The target is a flowering-plant protein annotated as a plasmodesmata callose-binding protein, or possibly one domain of it. Its site combines an asparagine-bearing loop, an acidic patch, and a strand that runs into a loop with an exposed leucine.

Target sequence: MHKGLAFCLLLSLSICNLIPPSMARNGVVTMELWCVAKNNAEDAQLQSALDWACGAGGADCSPIQQGGPCYDSTDIQNTASYVFNDYFLKHGMTDESCNFDNTAALTSLNPSYNKCKFPSR

The binder is a nanobody, which starts as: EVQLVESGGGLVQPGGSLRLSCAASGVTFSSYIMGWFRQAPGKGREFVATHRVRSGSYRTNYADSVKGRFTISRDNAGNSVYLQMNSLRAEDTAVYYCLFREEVGDGDGGIVDYWGQGTQVTVSS

Computed backbone of the complex, before any changes:
């Protein structure tokens, strides 16, 4: 049987017109969404976007600083993702709030690492 | 066109082990993410694990519910990923889907996710 409903891409939920309205099983289809750094973004671009988000952008960057639960001196993708997600949640969870000069994308892949738990909603 | 084929599912007793495989074909990209989601009956699709390659090294991430029990890995060619599932429990029963994420366009463009058809894992006493 056609499985397109279960395989909807995160960014293309508009394609999910195949979800039958009568087949909801008392559950709300809930997809946790995070805003994270793209895998192909260059480190310098991520660092620049991270600096902006932490400064003028007003994201809470204390968790990614040394001593915080999200500190990671070896993987800027992890630390930038945390900050991008914090900004995203504070700015209405819009496509525009998850852009960061095209270095960010929405994901349903839980980006939490080590002690760093990413909030969603 | 990218195609994903999952294998290795089956019926196993609690405490047992299974190894899932996901073979990707049509892949020509140098930077990508592969991983696993699962969906139990009547529930939403749940993240399990990812393997990504960036800057010549790889990183793995796991859902809290599987950390320490599941290990994601890949072959040297990078066209297949594996999920070693140890210490299986009844709550691990689900259809497991392989994901391949392509970051396409002019380098900063869109994201395209490809999904396999799934392989059933049943943990039952």
């Amino acid at each position: 049987m056609h499985k397109g409903l279960a395989f909807c891409l995160l960014l293309s939920l508009s394609i999910c017109n195949l979800i039958p309205p009568s087949m909801a099983r008392n559950g709300v289809v809930t997809m946790e969404l995070w805003c994270v750094a793209k895998n192909n973004a260059e480190d310098a671009q991520l660092q620049s976007a991270l600096d902006w988000a932490c400064g003028a952008g007003g994201a809470d960057c204390s968790p990614i600083q040394q001593g915080g639960p999200c500190y990671d001196s070896t993987d800027i993708q992890n630390t930038a993702s945390y900050v991008f997600n914090d900004y995203f949640l504070k700015h209405g969870m819009t496509d525009e709030s998850c852009n960061f000069d095209n270095t960010a994308a929405l994901t349903s892949l839980n980006p939490s690492y080590n002690k760093c738990k990413f909030p969603s909603r | 066109e990218v195609q994903l084929v999952e294998s290795g599912g089956g019926l196993v007793q609690p405490g047992g082990s299974l190894r899932l495989s996901c073979a990707a074909s049509g892949v020509t990209f140098s930077s990508y993410i592969m991983g696993w989601f699962r969906q139990a009956p009547g529930k939403g699709r749940e993240f399990v694990a990812t393997h990504r390659v960036r800057s010549g090294s790889y990183r793995t991430n796991y859902a809290d519910s599987v950390k320490g029990r599941f290990t994601i890995s890949r072959d040297n060619a990078g066209n297949s990923v594996y999920l070693q599932m140890n210490s299986l429990r009844a709550e691990d029963t689900a259809v497991y889907y392989c994901l391949f994420r392509e970051e396409v366009g002019d380098g900063d463009g869109g994201i395209v996710d490809y999904w396999g058809q799934g392989t059933q894992v049943t943990v039952s006493s």

Numbering runs sequentially along each chain, and every change is made on the binder. All structures and binding effects here come from computation rather than experiment.

Round 1 pairs Y32V in CDR1 with I111L in CDR3. Y32 only grazes target N39, while I111 rests against target K38 and A105. Predicted affinity holds about level, and the starting design remains the current lead. V32 makes no lasting contact and L111 keeps only A105, suggesting some tolerance at both positions.

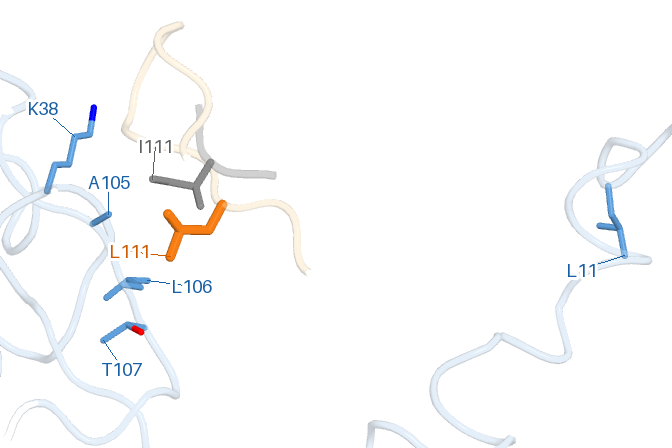
I111L near target K38 and A105, with the old side chain gray, the new one orange and target residues blue. Only one of the repeated predictions is pictured each time, with dashes for its possible hydrogen bonds; the description keeps to bonds found in a majority of the models.

Round 2 tries E103Q. This CDR3 glutamate lies against target K38, N39 and N40, hydrogen bonding to the backbone of both asparagines. Predicted affinity falls steeply, and no reliable pose emerges. A carboxylate may accept those backbone bonds better than a neutral amide does.

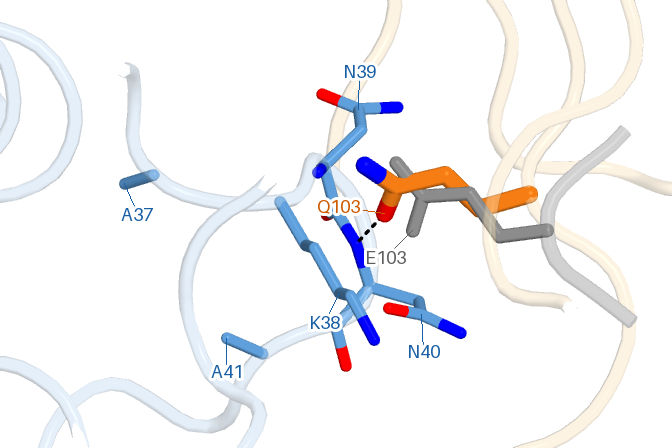
E103Q beside target K38, N39 and N40.

Round 3 combines I33R, R52Y and R59S. I33 touches target N39, both CDR2 arginines form salt bridges with target D75, and R52 also bonds to target Q77 and N78. The trio is predicted to destabilize the complex severely. Losing the salt bridges is a plausible cause, but there is no dependable structure and no way to separate the changes.

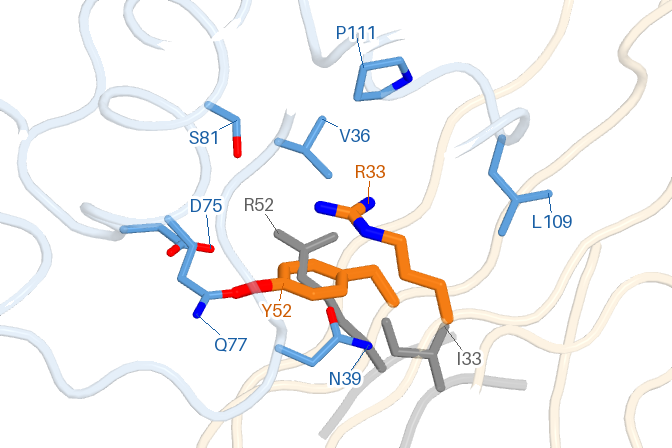
R52Y and I33R near target N39, D75 and Q77.

Round 4 brings S55R, R101E and D106G. Of the old residues, only R101 has a steady contact, a hydrogen bond to target T107. Predicted affinity rises, making this the current lead. In a shifted pose, R55 forms a salt bridge with target D43, and G106 brushes target K38. E101 keeps the T107 bond while reaching the target's S108 backbone and L109. Either new charged residue could be contributing.

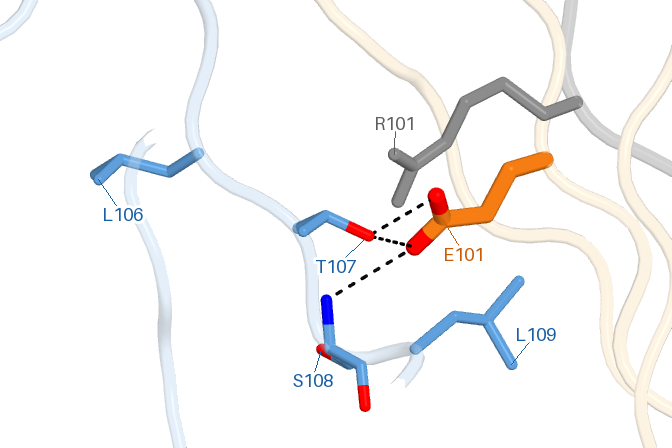
R101E alongside target T107, S108 and L109.

Round 5 tests R52F with G109S. R52 engages target N39, D75, Q77 and N78, and the G109 backbone bonds to target K38. The variant underperforms in silico. F52 merely leans on Q77 and S109 loses touch, so lost polar contacts at either position may be responsible.

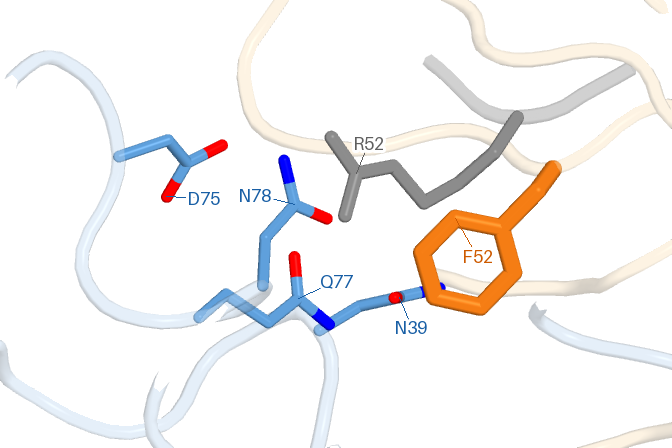
R52F among target N39, D75, Q77 and N78.

Round 6 applies E103Q to the current lead, where E103 has an added hydrogen bond to target N40. Predicted affinity decreases. Q103 holds the target's N39 backbone but gives up the bonds to N40 as the pose shifts, which may explain the cost.

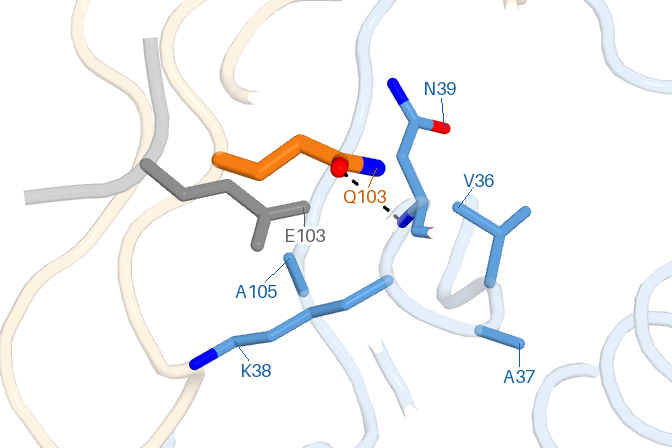
E103Q near target K38, N39 and A105, with the old binder laid onto the new pose.

Round 7 makes R52A alone, trimming the arginine that pairs with target D75 and bonds to Q77 and N78. This is predicted to diminish binding greatly. Alanine scarcely reaches target N39, and CDR3 loses bonds to target K38 and N40. Arginine's length and polar tip appear important here.

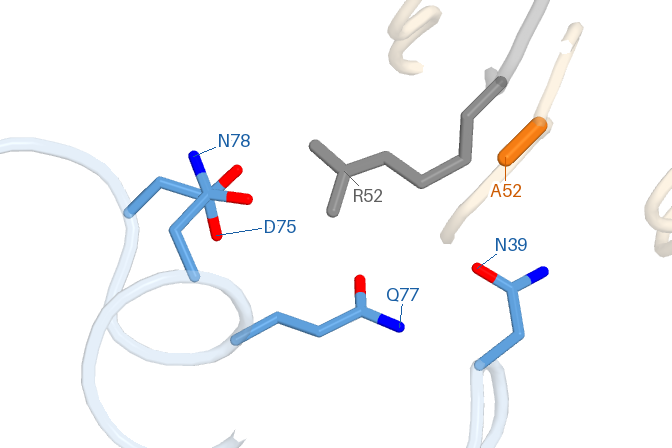
R52A facing target N39, D75, Q77 and N78.

Round 8 introduces I33T, at a CDR1 position now resting on target L109. Predicted affinity increases, and the variant becomes the current lead. T33 still touches L109, but the binder resettles: F37 meets target S108, T50 bonds to the target's N110 backbone, and R52 trades target Q77 and N78 for T107. The smaller side chain may permit this seating, since its own contact does not explain the gain.

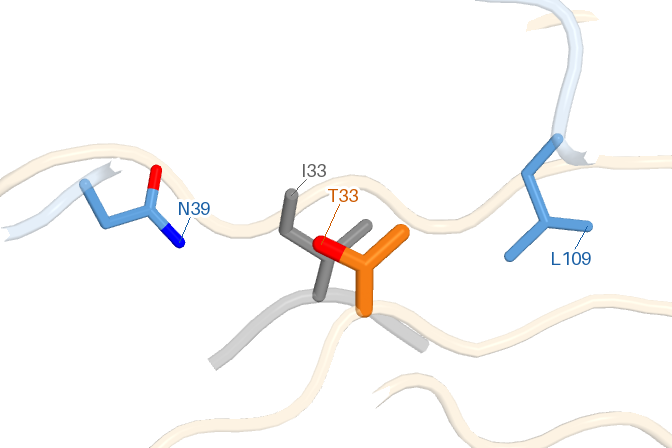
I33T with target N39 and L109.

Round 9 groups R52S, R55I and D108E. R52 contacts target T107, L109 and P111; R55 engages target A41, D43 and Q77; and D108 bonds to target N102. Predicted affinity drops sharply. None of the replacements makes a firm contact, and framework residues F37 and F47 lose packing too. Removing the arginines is the likeliest cause, though the blame cannot be divided.

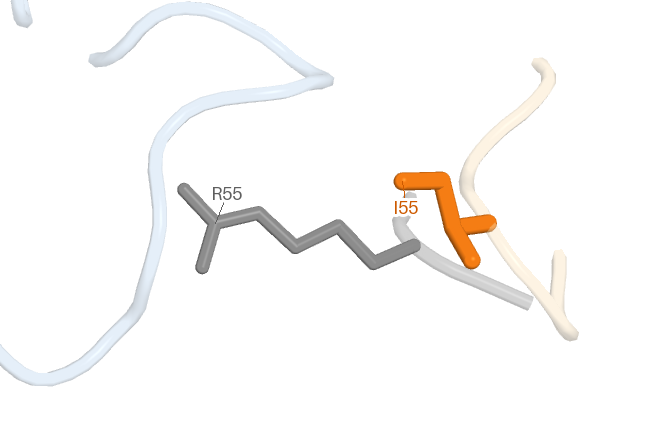
R55I with the old binder laid onto the new pose and no target residue close enough to draw.

Round 10 makes R54G and R59I in CDR2. R54 lies against target Q77, while R59 only skims target D75 and N78. The pair is predicted to stabilize the complex and joins the current lead. I59 settles against target Y113, G54 hardly meets D75, and R52 now bonds to N78 and the target's P111 backbone. Putting a hydrophobic side chain beside an aromatic ring plausibly helps.

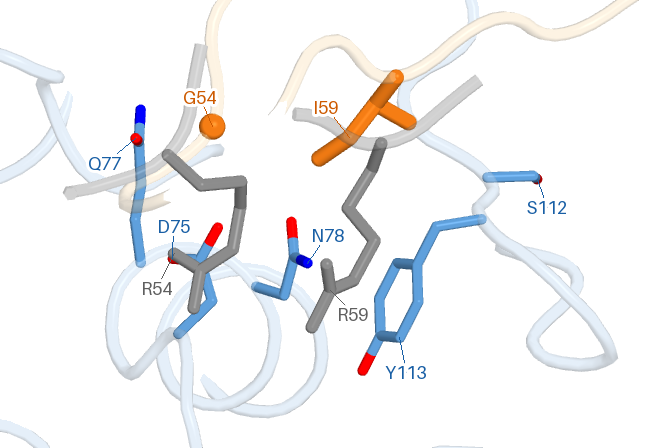
R59I and R54G near target D75, Q77 and Y113.

Round 11 returns to E103Q, with the glutamate still bonded to target N39 and N40. Predicted affinity is essentially unchanged, and the current lead keeps E103. Glutamine again loses N40, but the shifted pose adds bonds from S31 to target N39 and from V53 and R55 to target Q77. These may compensate, so the value of this charge seems to depend on the surrounding interface.

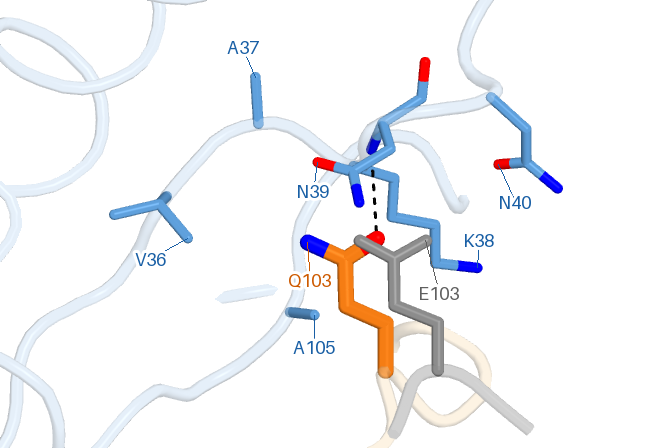
E103Q against target K38, N39, N40 and A105.

Round 12 tries G54R, restoring arginine where glycine just grazes target D75. The two perform about equally in silico, so G54 stays. R54 bonds to target N39 and N78, but R52 loses its own N78 bond, perhaps an even trade. This tie points to R59I as the source of the gain in round 10.

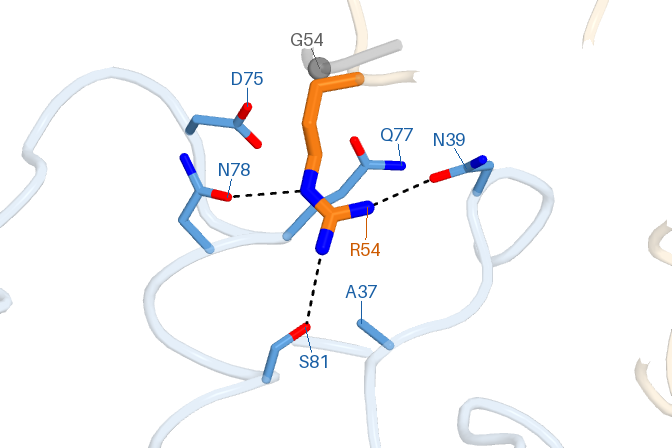
G54R near target N39, Q77 and N78.

Round 13 couples R55G with E101R. R55 forms a salt bridge with target D43 and also contacts N39, A41 and D75, while E101 holds target T107 through L109. Predicted affinity plunges, leaving no trustworthy pose. The pair probably releases separate parts of the site at once.

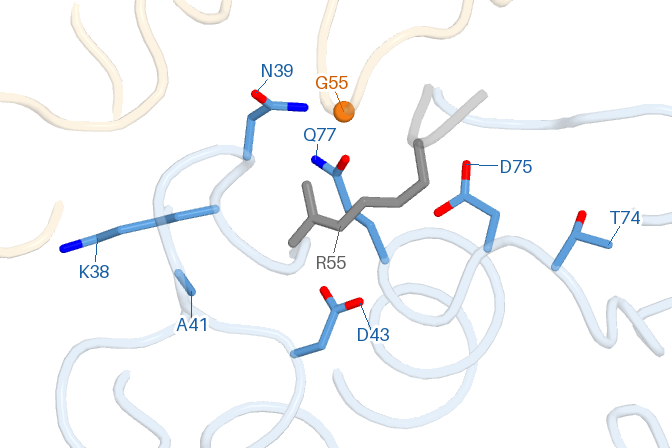
R55G near target A41, D43 and D75, with the variant laid onto the earlier pose.

Round 14 makes only E101G, removing the side chain that bonds to target T107 and the S108 backbone. It underperforms badly in silico. Glycine retains only a faint touch on target L109, and the pose shifts. The glutamate's hydrogen bonds and packing therefore seem to matter even with R55 present.

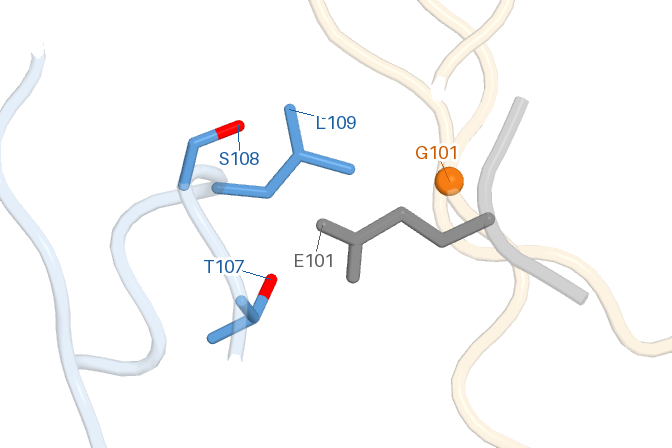
E101G beside target T107, S108 and L109.

Round 15 tests G54E, at the glycine on the edge of target D75. The change is predicted to destabilize the complex strongly. E54 touches target Q77 and bonds to the N78 backbone, but its negative charge sits close to D75. Since both glycine and bulky arginine are tolerated, repulsion is a likelier cause than size.

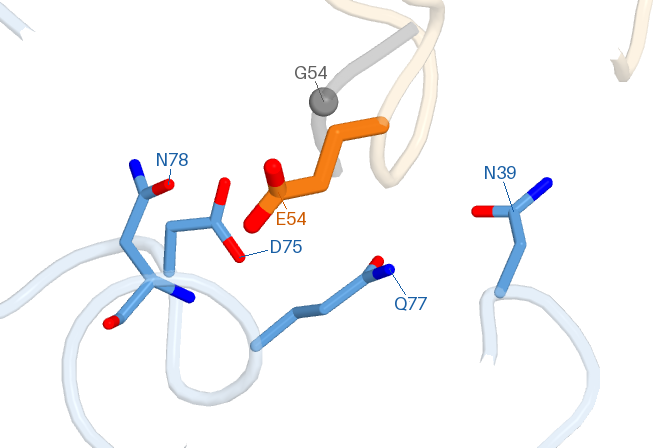
G54E next to target D75, Q77 and N78.

Round 16 reverses charges with R55D and E101K. R55 pairs with target D43, and E101 bonds to target T107 and S108. Predicted affinity falls a long way, and the complex has no reliable pose. Aspartate would probably be repelled by D43, and lysine cannot accept hydrogen bonds as glutamate does, so either could be at fault.

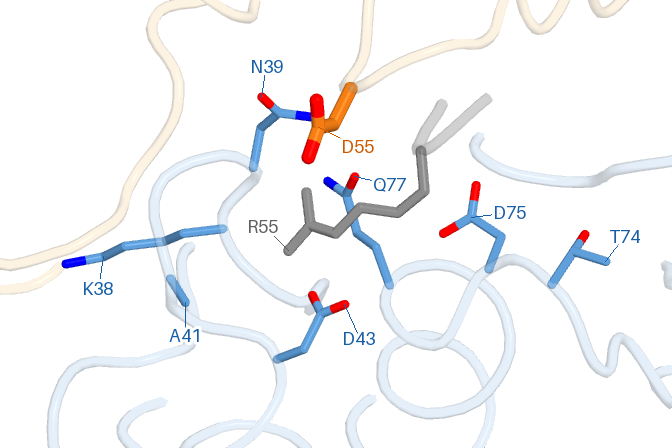
R55D near target D43 and D75, with the variant laid onto the earlier pose.

The best design is the one from round 10, carrying I33T, R54G, S55R, R59I, R101E and D106G. It far outperforms the start in silico, with a confidently modelled interface.

Final sequence: EVQLVESGGGLVQPGGSLRLSCAASGVTFSSYTMGWFRQAPGKGREFVATHRVGRGSYITNYADSVKGRFTISRDNAGNSVYLQMNSLRAEDTAVYYCLFEEEVGGGDGGIVDYWGQGTQVTVSS

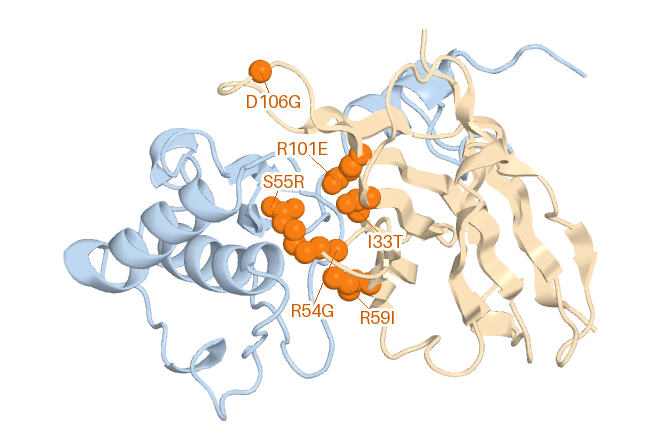
The final complex, with the target pale blue, the binder pale orange and side chains that differ from the start as orange spheres.

The predictions favor a binder with long, positive side chains in CDR2: arginine at 52, near target N78 and P111, and arginine at 55, facing target D43, although 55 was never changed alone. In CDR3 they favor glutamate at 101 to bond with target T107 and S108. Glutamate at 103 is the safer partner for target N39 and N40, as glutamine matches it in only one setting.

Around those polar contacts, the models prefer a small threonine at 33 against target L109, which binder F37 and L99 also cover, and a hydrophobic isoleucine at 59 against target Y113. They argue against shortening 52 or 101, and against an acid at 54 beside target D75. Combinations that put an aromatic ring at 52 or remove the arginine at 55 are also predicted to weaken binding.